Researcher: The target is bacterial 7,8-dihydroneopterin aldolase.

Target sequence: MQQRPDYVRLKDLRFWGRHGHLPFEKELGNRFEVDVDLQMDASQVIQTDHLHDTVDLARVYDLVRARVEGEPCQLLETLAGRIAGDLAGLDHVAAATVRVRKMFPPLEGNTQGVMEVEVTRVP

Starting nanobody, numbered sequentially: QVQLVESGGGLVQAGGSLRLSCAASGFTGPPNIMAWYRQAPGKEREWVAAIRVADDFIKYADSVKGRFTISRDNAKNTVYLQMNSLKPEDTAVYYCYVYASREYWGQGTQVTVSA

This is the structural model for those sequences.
Amino acid sequence: MQQRPDYVRLKDLRFWGRHGHLPFEKELGNRFEVDVDLQMDASQVIQTDHLHDTVDLARVYDLVRARVEGEPCQLLETLAGRIAGDLAGLDHVAAATVRVRKMFPPLEGNTQGVMEVEVTRVP
Amino acid sequence: QVQLVESGGGLVQAGGSLRLSCAASGFTGPPNIMAWYRQAPGKEREWVAAIRVADDFIKYADSVKGRFTISRDNAKNTVYLQMNSLKPEDTAVYYCYVYASREYWGQGTQVTVSA
């Protein structure tokens, strides 16, 4: 019998970063949004109600912030992949899916569209 | 055809002011970024100020904060650089920069600040 996975999610995390391959992107910066979906098994923490039996969401947030606010990547895939890799290494995580959005992508005529990538990593 | 027409450069005494203009035409939609760069003799071209058109976000290089003001006129697709309290270190060729799917550079206008 296949068990449905449990998830912990952080949604619409907003940061300022300097990711991009164009020179002005590193100087001007951009707003980035990040979603995180962490596949995990909640069966133990449902019984114990102990923080150490689940994913530490404050630690998840800190790892995401450090990547987005830290050293610039040229590509969104690289940024999302590095975040997903960091998160997949956390205790209790069976898979980490990360979506990164560049909120003001430099596309001609674009005023409201965003650029998003999604990357999944497993331990 | 995209054209960038710069004006407003010249010679000025330290402490004085100049206003640069760059009229941008020939774009099929609004540009993404309008900016100013400068290059002093023997130095690399450096960023001075930029506006992101989508949200009117403005940022300045540390060396010009509080002295320079970037602005634009939506109706005319024109970007301005008001330069106050000019110093000899501000002497450079100033370039208009527009990004709209690719980079466009103006021909540059000389700003010379004498002691």
């Amino acid at each position: 019998m296949q068990q449905r996975p449990d998830y912990v999610r952080l949604k619409d995390l907003r940061f300022w970063g300097r990711h991009g391959h164009l020179p002005f992107e590193k100087e001007l910066g951009n707003r980035f949004e990040v979603d995180v979906d962490l596949q995990m098994d909640a069966s133990q923490v449902i019984q114990t109600d102990h923080l150490h039996d689940t994913v530490d969401l404050a630690r998840v947030y800190d790892l995401v912030r450090a990547r987005v606010e830290g050293e610039p990547c040229q590509l969104l895939e690289t940024l999302a992949g590095r975040i997903a890799g960091d998160l997949a290494g956390l205790d209790h995580v069976a898979a980490a899916t990360v979506r990164v959005r560049k909120m003001f992508p430099p596309l001609e005529g674009n005023t409201q569209g965003v650029m998003e990538v999604e990357v999944t990593r497993v331990p | 055809q995209v054209q960038l027409v710069e004006s407003g450069g010249g010679l000025v005494q330290a402490g004085g002011s100049l206003r640069l203009s760059c009229a941008a035409s020939g774009f099929t939609g609004p540009p993404n970024i309008m900016a100013w760069y400068r290059q002093a003799p023997g130095k690399e071209r450096e960023w001075v100020a930029a506006i992101r058109v989508a949200d009117d976000f403005i940022k300045y290089a540390d060396s010009v904060k509080g002295r320079f003001t970037i602005s634009r006129d939506n109706a005319k697709n024109t970007v301005y650089l008001q330069m106050n309290s000019l110093k000899p270190e501000d002497t450079a060729v100033y370039y208009c920069y527009v990004y709209a799917s690719r980079e466009y550079w103006g021909q540059g206008t000389q700003v010379t600040v004498s002691a």

Modeller: All structures and binding effects here are computational predictions, not experimental measurements.

Researcher: The first mutant combines Phe57Pro in CDR2 with Tyr99Ala in CDR3. Phe57 rests against the target's Trp16 and Leu28, and Tyr99 against its Leu22, Phe24 and Pro106. What happens?

Modeller: Binding is predicted to weaken, and no reliable pose emerges. Removing both rings probably costs hydrophobic contact, though their effects cannot be separated.

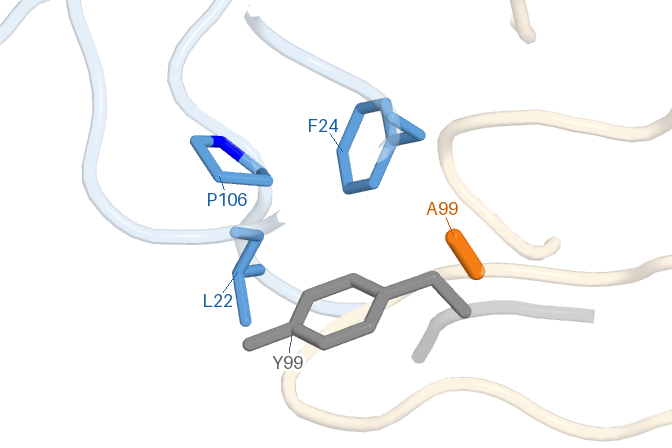
Tyr99Ala beside target Leu22, Phe24 and Pro106, with the old side chain gray, the new one orange and target residues blue. In every panel, a dashed line is a polar contact in that particular model; the text counts only contacts that most of the models share.

Researcher: What about Ile33Val in CDR1, with Tyr97Trp and Ala100Gly in CDR3? Ile33 and Tyr97 touch target Phe24, while Ala100 grazes Glu108.

Modeller: Together they are predicted to improve binding, and this becomes the parent sequence. Val33 contacts target Phe24 and Leu28, Trp97 stays against Phe24, and Gly100 remains peripheral. The group may fit this nonpolar patch more snugly.

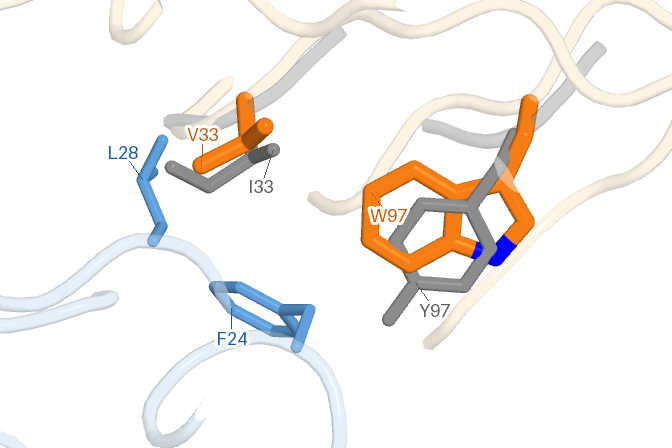
Ile33Val and Tyr97Trp with target Phe24 and Leu28.

Researcher: Next come Pro30Phe in CDR1, Asp55Glu in CDR2 and Phe57Leu. Pro30 has a backbone hydrogen bond with target Gly109, Asp55 touches Phe104, and Phe57 covers Trp16 and Leu28.

Modeller: This mutant is far less likely to bind, by the model. Without a dependable pose, contacts cannot show which mutation is responsible.

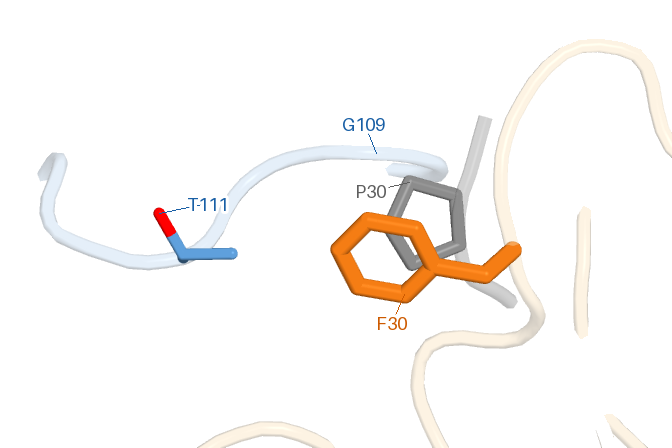
Pro30Phe near target Gly109 and Thr111.

Researcher: And Thr28Gly in CDR1, Arg52Lys in CDR2 and Gly100Ile? Thr28's backbone bonds to target Glu108, which Gly100 brushes. Arg52 hydrogen-bonds to the target's Gly29 backbone and lies against Phe104.

Modeller: The combination is computed to be unfavorable. Gly28 has no stable contact, and Ile100 adds little. Lys52 bonds to target Gly29 and Asn30 but leaves Phe104, perhaps because it lacks arginine's flat guanidinium group.

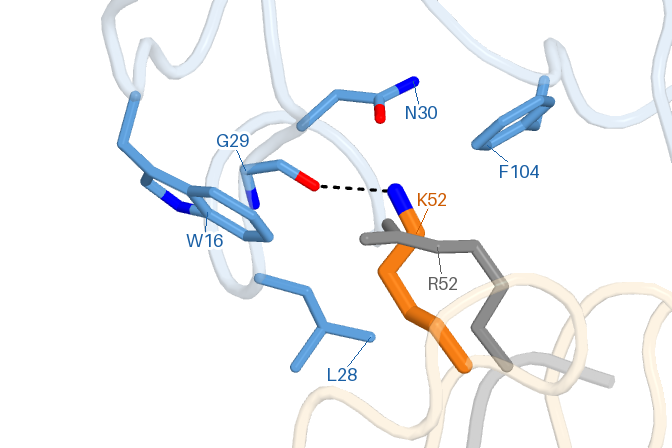
Arg52Lys among target Trp16, Leu28, Gly29, Asn30 and Phe104.

Researcher: Consider Asn32Trp in CDR1, with Trp97Tyr and Tyr99Gly. Asn32 bonds to the target's Pro105 backbone and touches Pro106. Trp97 and Tyr99 both meet target Phe24.

Modeller: Predicted binding is essentially unchanged. Tyr97 keeps that contact and Gly99 loses it, while Trp32 spreads across target Phe24, Glu25, Pro105 and Pro106 and bonds to Phe104's backbone. The new ring may compensate for the missing one.

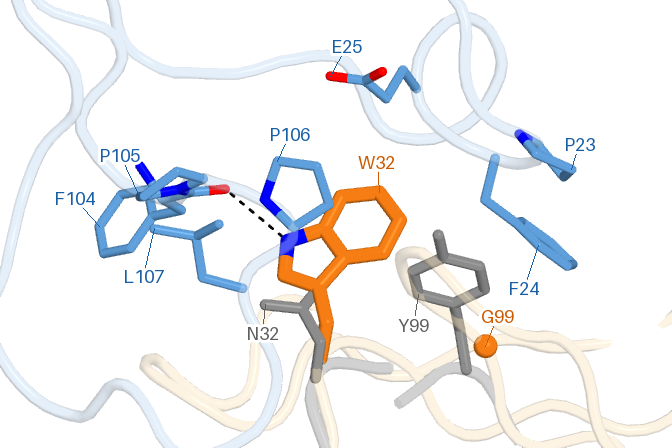
Asn32Trp and Tyr99Gly near target Phe24, Glu25 and Phe104 through Leu107.

Researcher: What about Asn32Gln alone, lengthening the amide that bonds to target Pro105?

Modeller: It is computed to be neutral, so the parent sequence stays. Gln32 touches target Pro106 and Leu107 and bonds to the Leu107 and Asn110 backbones, apparently an even trade.

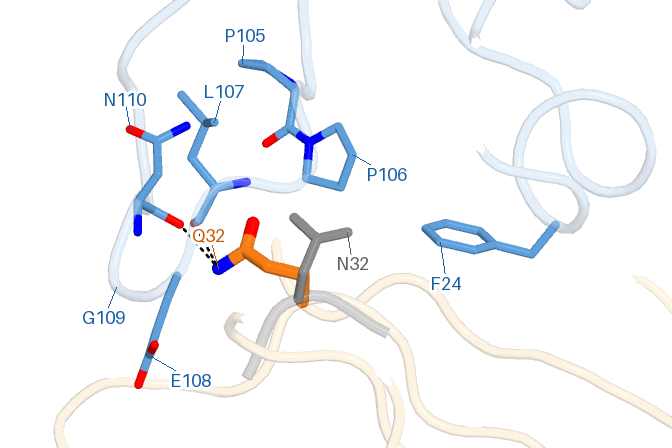
Asn32Gln beside the target loop from Pro105 to Asn110.

Researcher: Now Asn32Met, Tyr99Phe and Gly100His. Asn32 bonds to target Pro105, Tyr99 contacts Leu22, Phe24 and Pro106, and Gly100 skims Pro106 and Glu108.

Modeller: These are predicted to impair binding. Phe99 preserves the ring's contacts, and His100 hardly engages. Met32 touches target Pro106 and Leu107 without a hydrogen bond, but the cause remains uncertain.

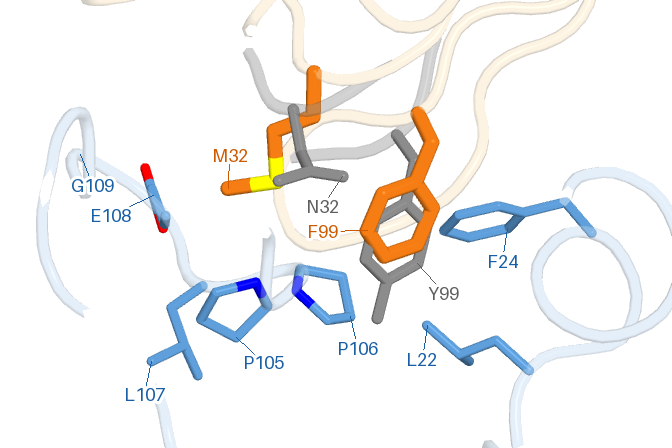
Asn32Met and Tyr99Phe with target Leu22, Phe24 and Pro105 through Gly109.

Researcher: How do Pro30Ala and CDR3's Ser101Arg fare? The old residues use their backbones to bond to target Gly109 and Glu108, respectively.

Modeller: The mutant is about as likely to bind, by the model. Both bonds survive, and Arg101 adds a salt bridge to target Glu108. Competition from water may limit that bridge's value.

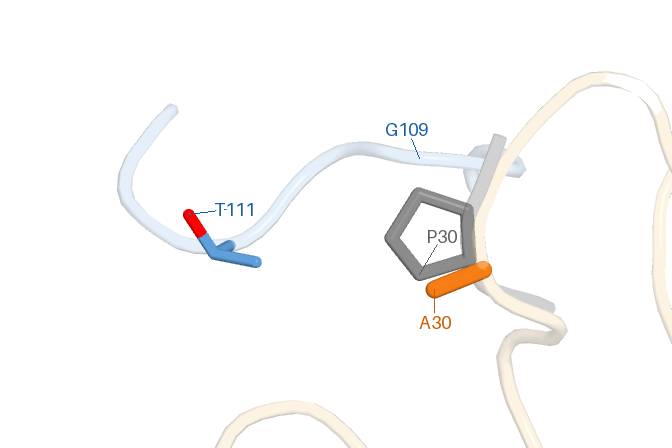
Pro30Ala near target Gly109 and Thr111.

Researcher: Ala50 in CDR2 only just reaches target Leu28. What does Ala50Met do?

Modeller: It is predicted to strengthen binding and joins the parent sequence. Met50 settles against target Leu28, and the binder's framework Trp47 gains a hydrogen bond to target Glu27. The longer nonpolar side chain probably fills spare room.

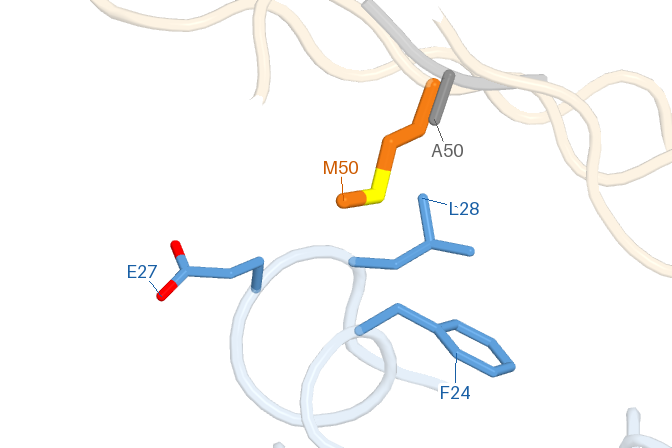
Ala50Met with target Phe24, Glu27 and Leu28.

Researcher: Then Pro30Gln with Tyr99Phe? Pro30 now lightly touches target Gly109 and Thr111, and Tyr99 still meets Leu22, Phe24 and Pro106.

Modeller: Predicted binding hardly moves. Gln30 makes a backbone bond with target Gly109, and Phe99 keeps the same partners, suggesting that the hydroxyl is dispensable.

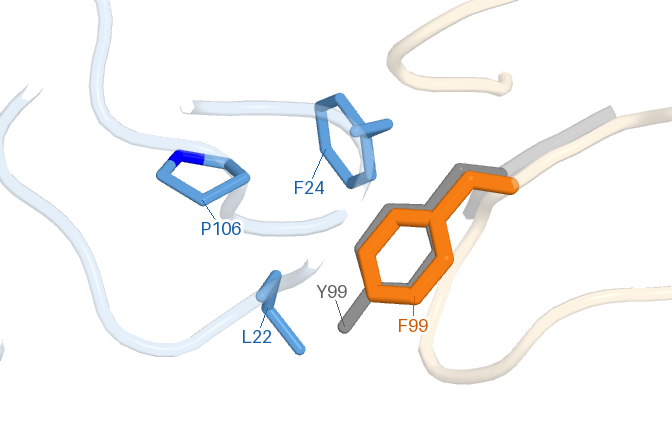
Tyr99Phe with target Leu22, Phe24 and Pro106.

Researcher: Asp55 sits against target Phe104. What about Asp55Tyr?

Modeller: That is computed to be strongly unfavorable. Tyr55 keeps Phe104 and reaches target Asn110, Gln112 and Gly113, but the pose shifts, pulling binder Val33 and Phe57 off target Leu28. Accommodating the ring seems to disrupt more useful contacts.

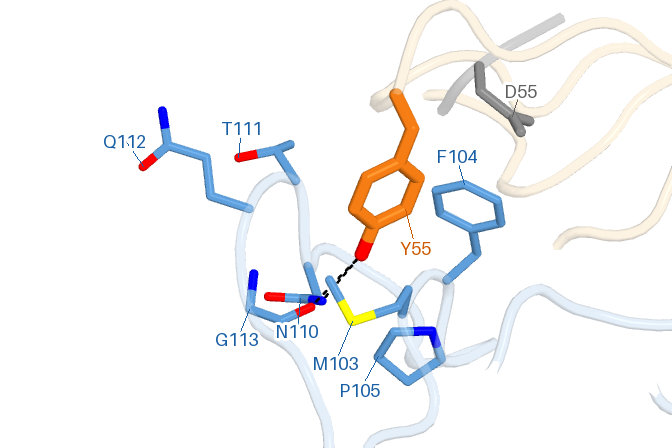
Asp55Tyr near target Phe104, Asn110, Gln112 and Gly113.

Researcher: And Arg52Met, where arginine bonds to the target's Gly29 backbone and leans on Phe104?

Modeller: Binding is predicted to weaken sharply. Met52 touches target Leu28 and Phe104 but cannot donate the hydrogen bond, so nonpolar contact alone appears insufficient.

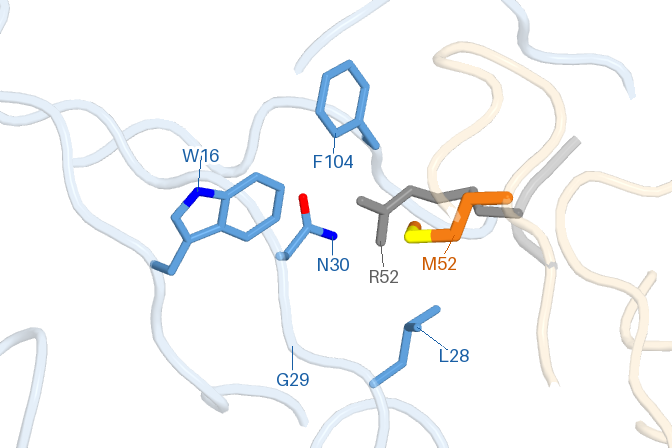
Arg52Met among target Trp16, Leu28, Gly29, Asn30 and Phe104.

Researcher: Take Asn32Tyr with Tyr99Gly. Asn32 currently touches target Pro106 and bonds to Leu107's backbone, while Tyr99 covers Leu22, Phe24 and Pro106.

Modeller: The pair is computed to be roughly neutral. Gly99 loses contact, but Tyr32 meets target Phe24, Phe104, Pro105 and Pro106 and bonds to Phe104's backbone. Again, a ring at 32 may stand in for one at 99.

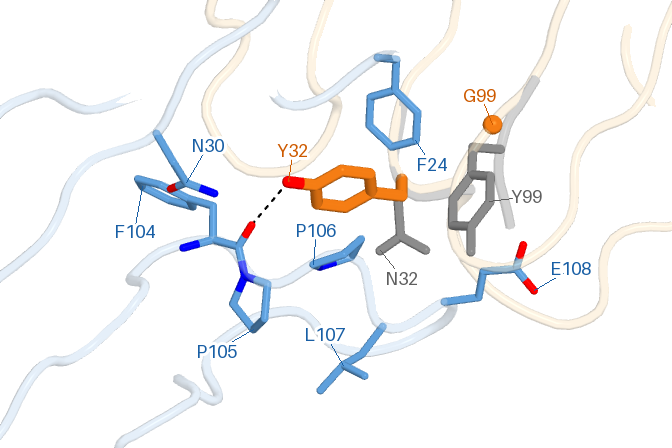
Asn32Tyr and Tyr99Gly near target Phe24 and Phe104 through Glu108.

Researcher: What of Asp55Asn, Gly100Asp and Ser101Asn? Asp55 touches target Phe104, Gly100 grazes Glu108, and Ser101 rests against Glu108.

Modeller: They are predicted to impair binding greatly. Asn55 retains its contact and Asn101 bonds to target Glu108, but Asp100 puts negative charge beside that glutamate. Repulsion is plausible, though losing Asp55's charge could also matter.

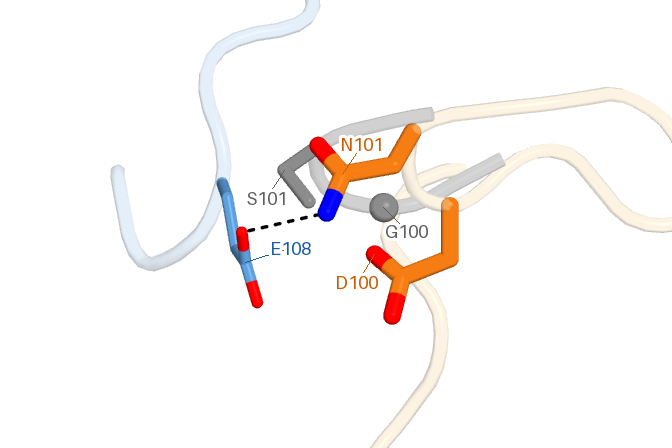
Gly100Asp and Ser101Asn beside target Glu108.

Researcher: How about Asn32Leu, replacing the amide that touches target Pro106 and bonds to Leu107?

Modeller: The model makes this mutant less likely to bind. Leu32 contacts target Pro106, Leu107 and Glu108 without hydrogen bonding. Aliphatic bulk may sit poorly against the loop's polar backbone.

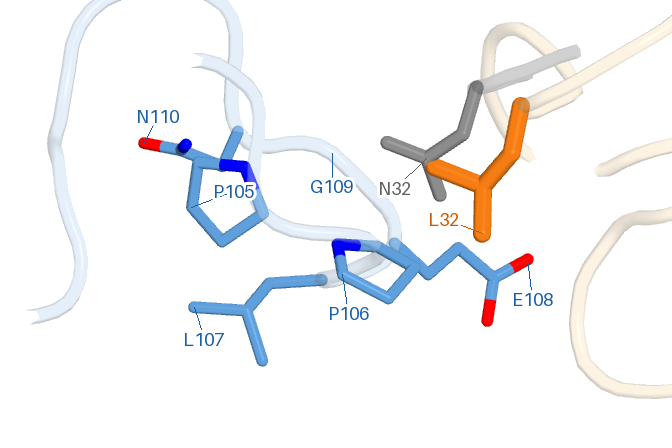
Asn32Leu beside target Pro105 through Asn110.

Researcher: And Asn32Ser with Phe57Tyr? Asn32 engages target Pro106 and Leu107, and Phe57 lies against Trp16 and Leu28.

Modeller: Binding is predicted to improve, and both enter the parent sequence. Ser32 keeps target Pro106 but drops the hydrogen bond, while Tyr57 keeps both partners. These contacts don't explain the gain, and neither mutation can be credited alone.

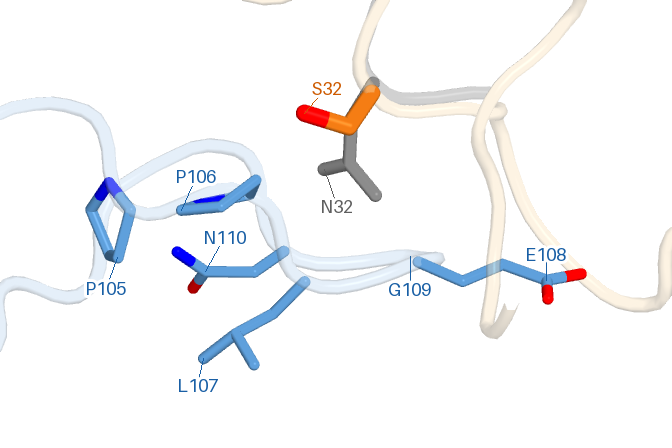
Asn32Ser beside target Pro105 through Asn110.

Researcher: What about Ser32Asn, Tyr57Lys and Ser101Asn? Ser32 touches target Pro106, Tyr57 meets Trp16 and Leu28, and Ser101's backbone bonds to Glu108.

Modeller: This set is computed to be unfavorable. Asn32 bonds to target Pro105 and Asn101 keeps the backbone bond, but Lys57 and binder Lys59 both lose target Leu28. Thinner cover of that leucine may contribute.

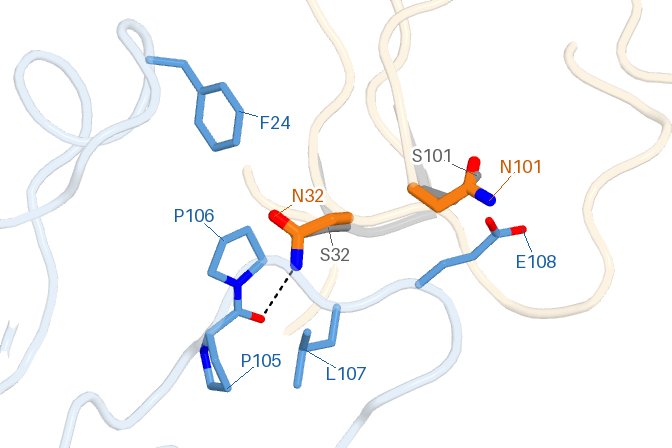
Ser32Asn and Ser101Asn with target Phe24 and Pro105 through Glu108.

Researcher: And Arg52His, at the position linking target Gly29 and Phe104?

Modeller: It is predicted to weaken binding severely. His52 touches target Trp16, Asn30 and Phe104 but misses the Gly29 bond, and binder Val33 and Met50 lose target Phe24. Histidine probably lacks the necessary reach.

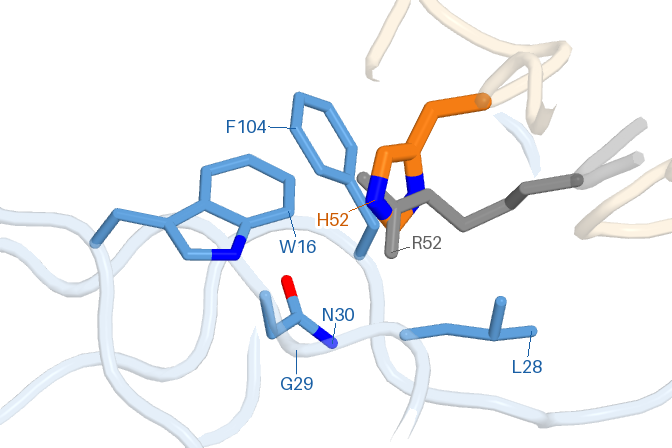
Arg52His among target Trp16, Leu28, Gly29, Asn30 and Phe104.

Researcher: Which design is best overall?

Modeller: The one carrying Asn32Ser, Ile33Val, Ala50Met, Phe57Tyr, Tyr97Trp and Ala100Gly. By the model, it is far more likely to bind than the start, with moderate confidence in its interface.

Final sequence: QVQLVESGGGLVQAGGSLRLSCAASGFTGPPSVMAWYRQAPGKEREWVAMIRVADDYIKYADSVKGRFTISRDNAKNTVYLQMNSLKPEDTAVYYCWVYGSREYWGQGTQVTVSA

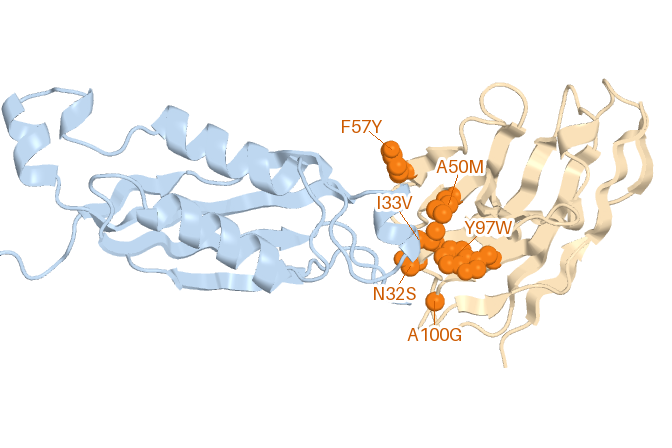
The final complex, with the target pale blue, the binder pale orange and changed side chains as orange spheres.

Researcher: What does this target want from a binder?

Modeller: The predictions favor nonpolar cover for the target's Phe24 and Leu28, supplied by binder Val33, Met50, Trp97 and rings at 57 and 99. The ring at 99 seems dispensable when position 32 is aromatic. They favor Arg52, which both bonds to target Gly29 and contacts Phe104, and Asp55 beside that same ring. Binder Trp47 and Lys59 hold target Glu27, while the backbone at 28, 30 and 101 bonds to target Glu108 and Gly109.

Position 32 accepts serine or an amide, but leucine is disfavored. The predictions also argue against replacing Arg52 or putting tyrosine at 55 and, less certainly, against losing the ring at 57 or placing an acid near target Glu108.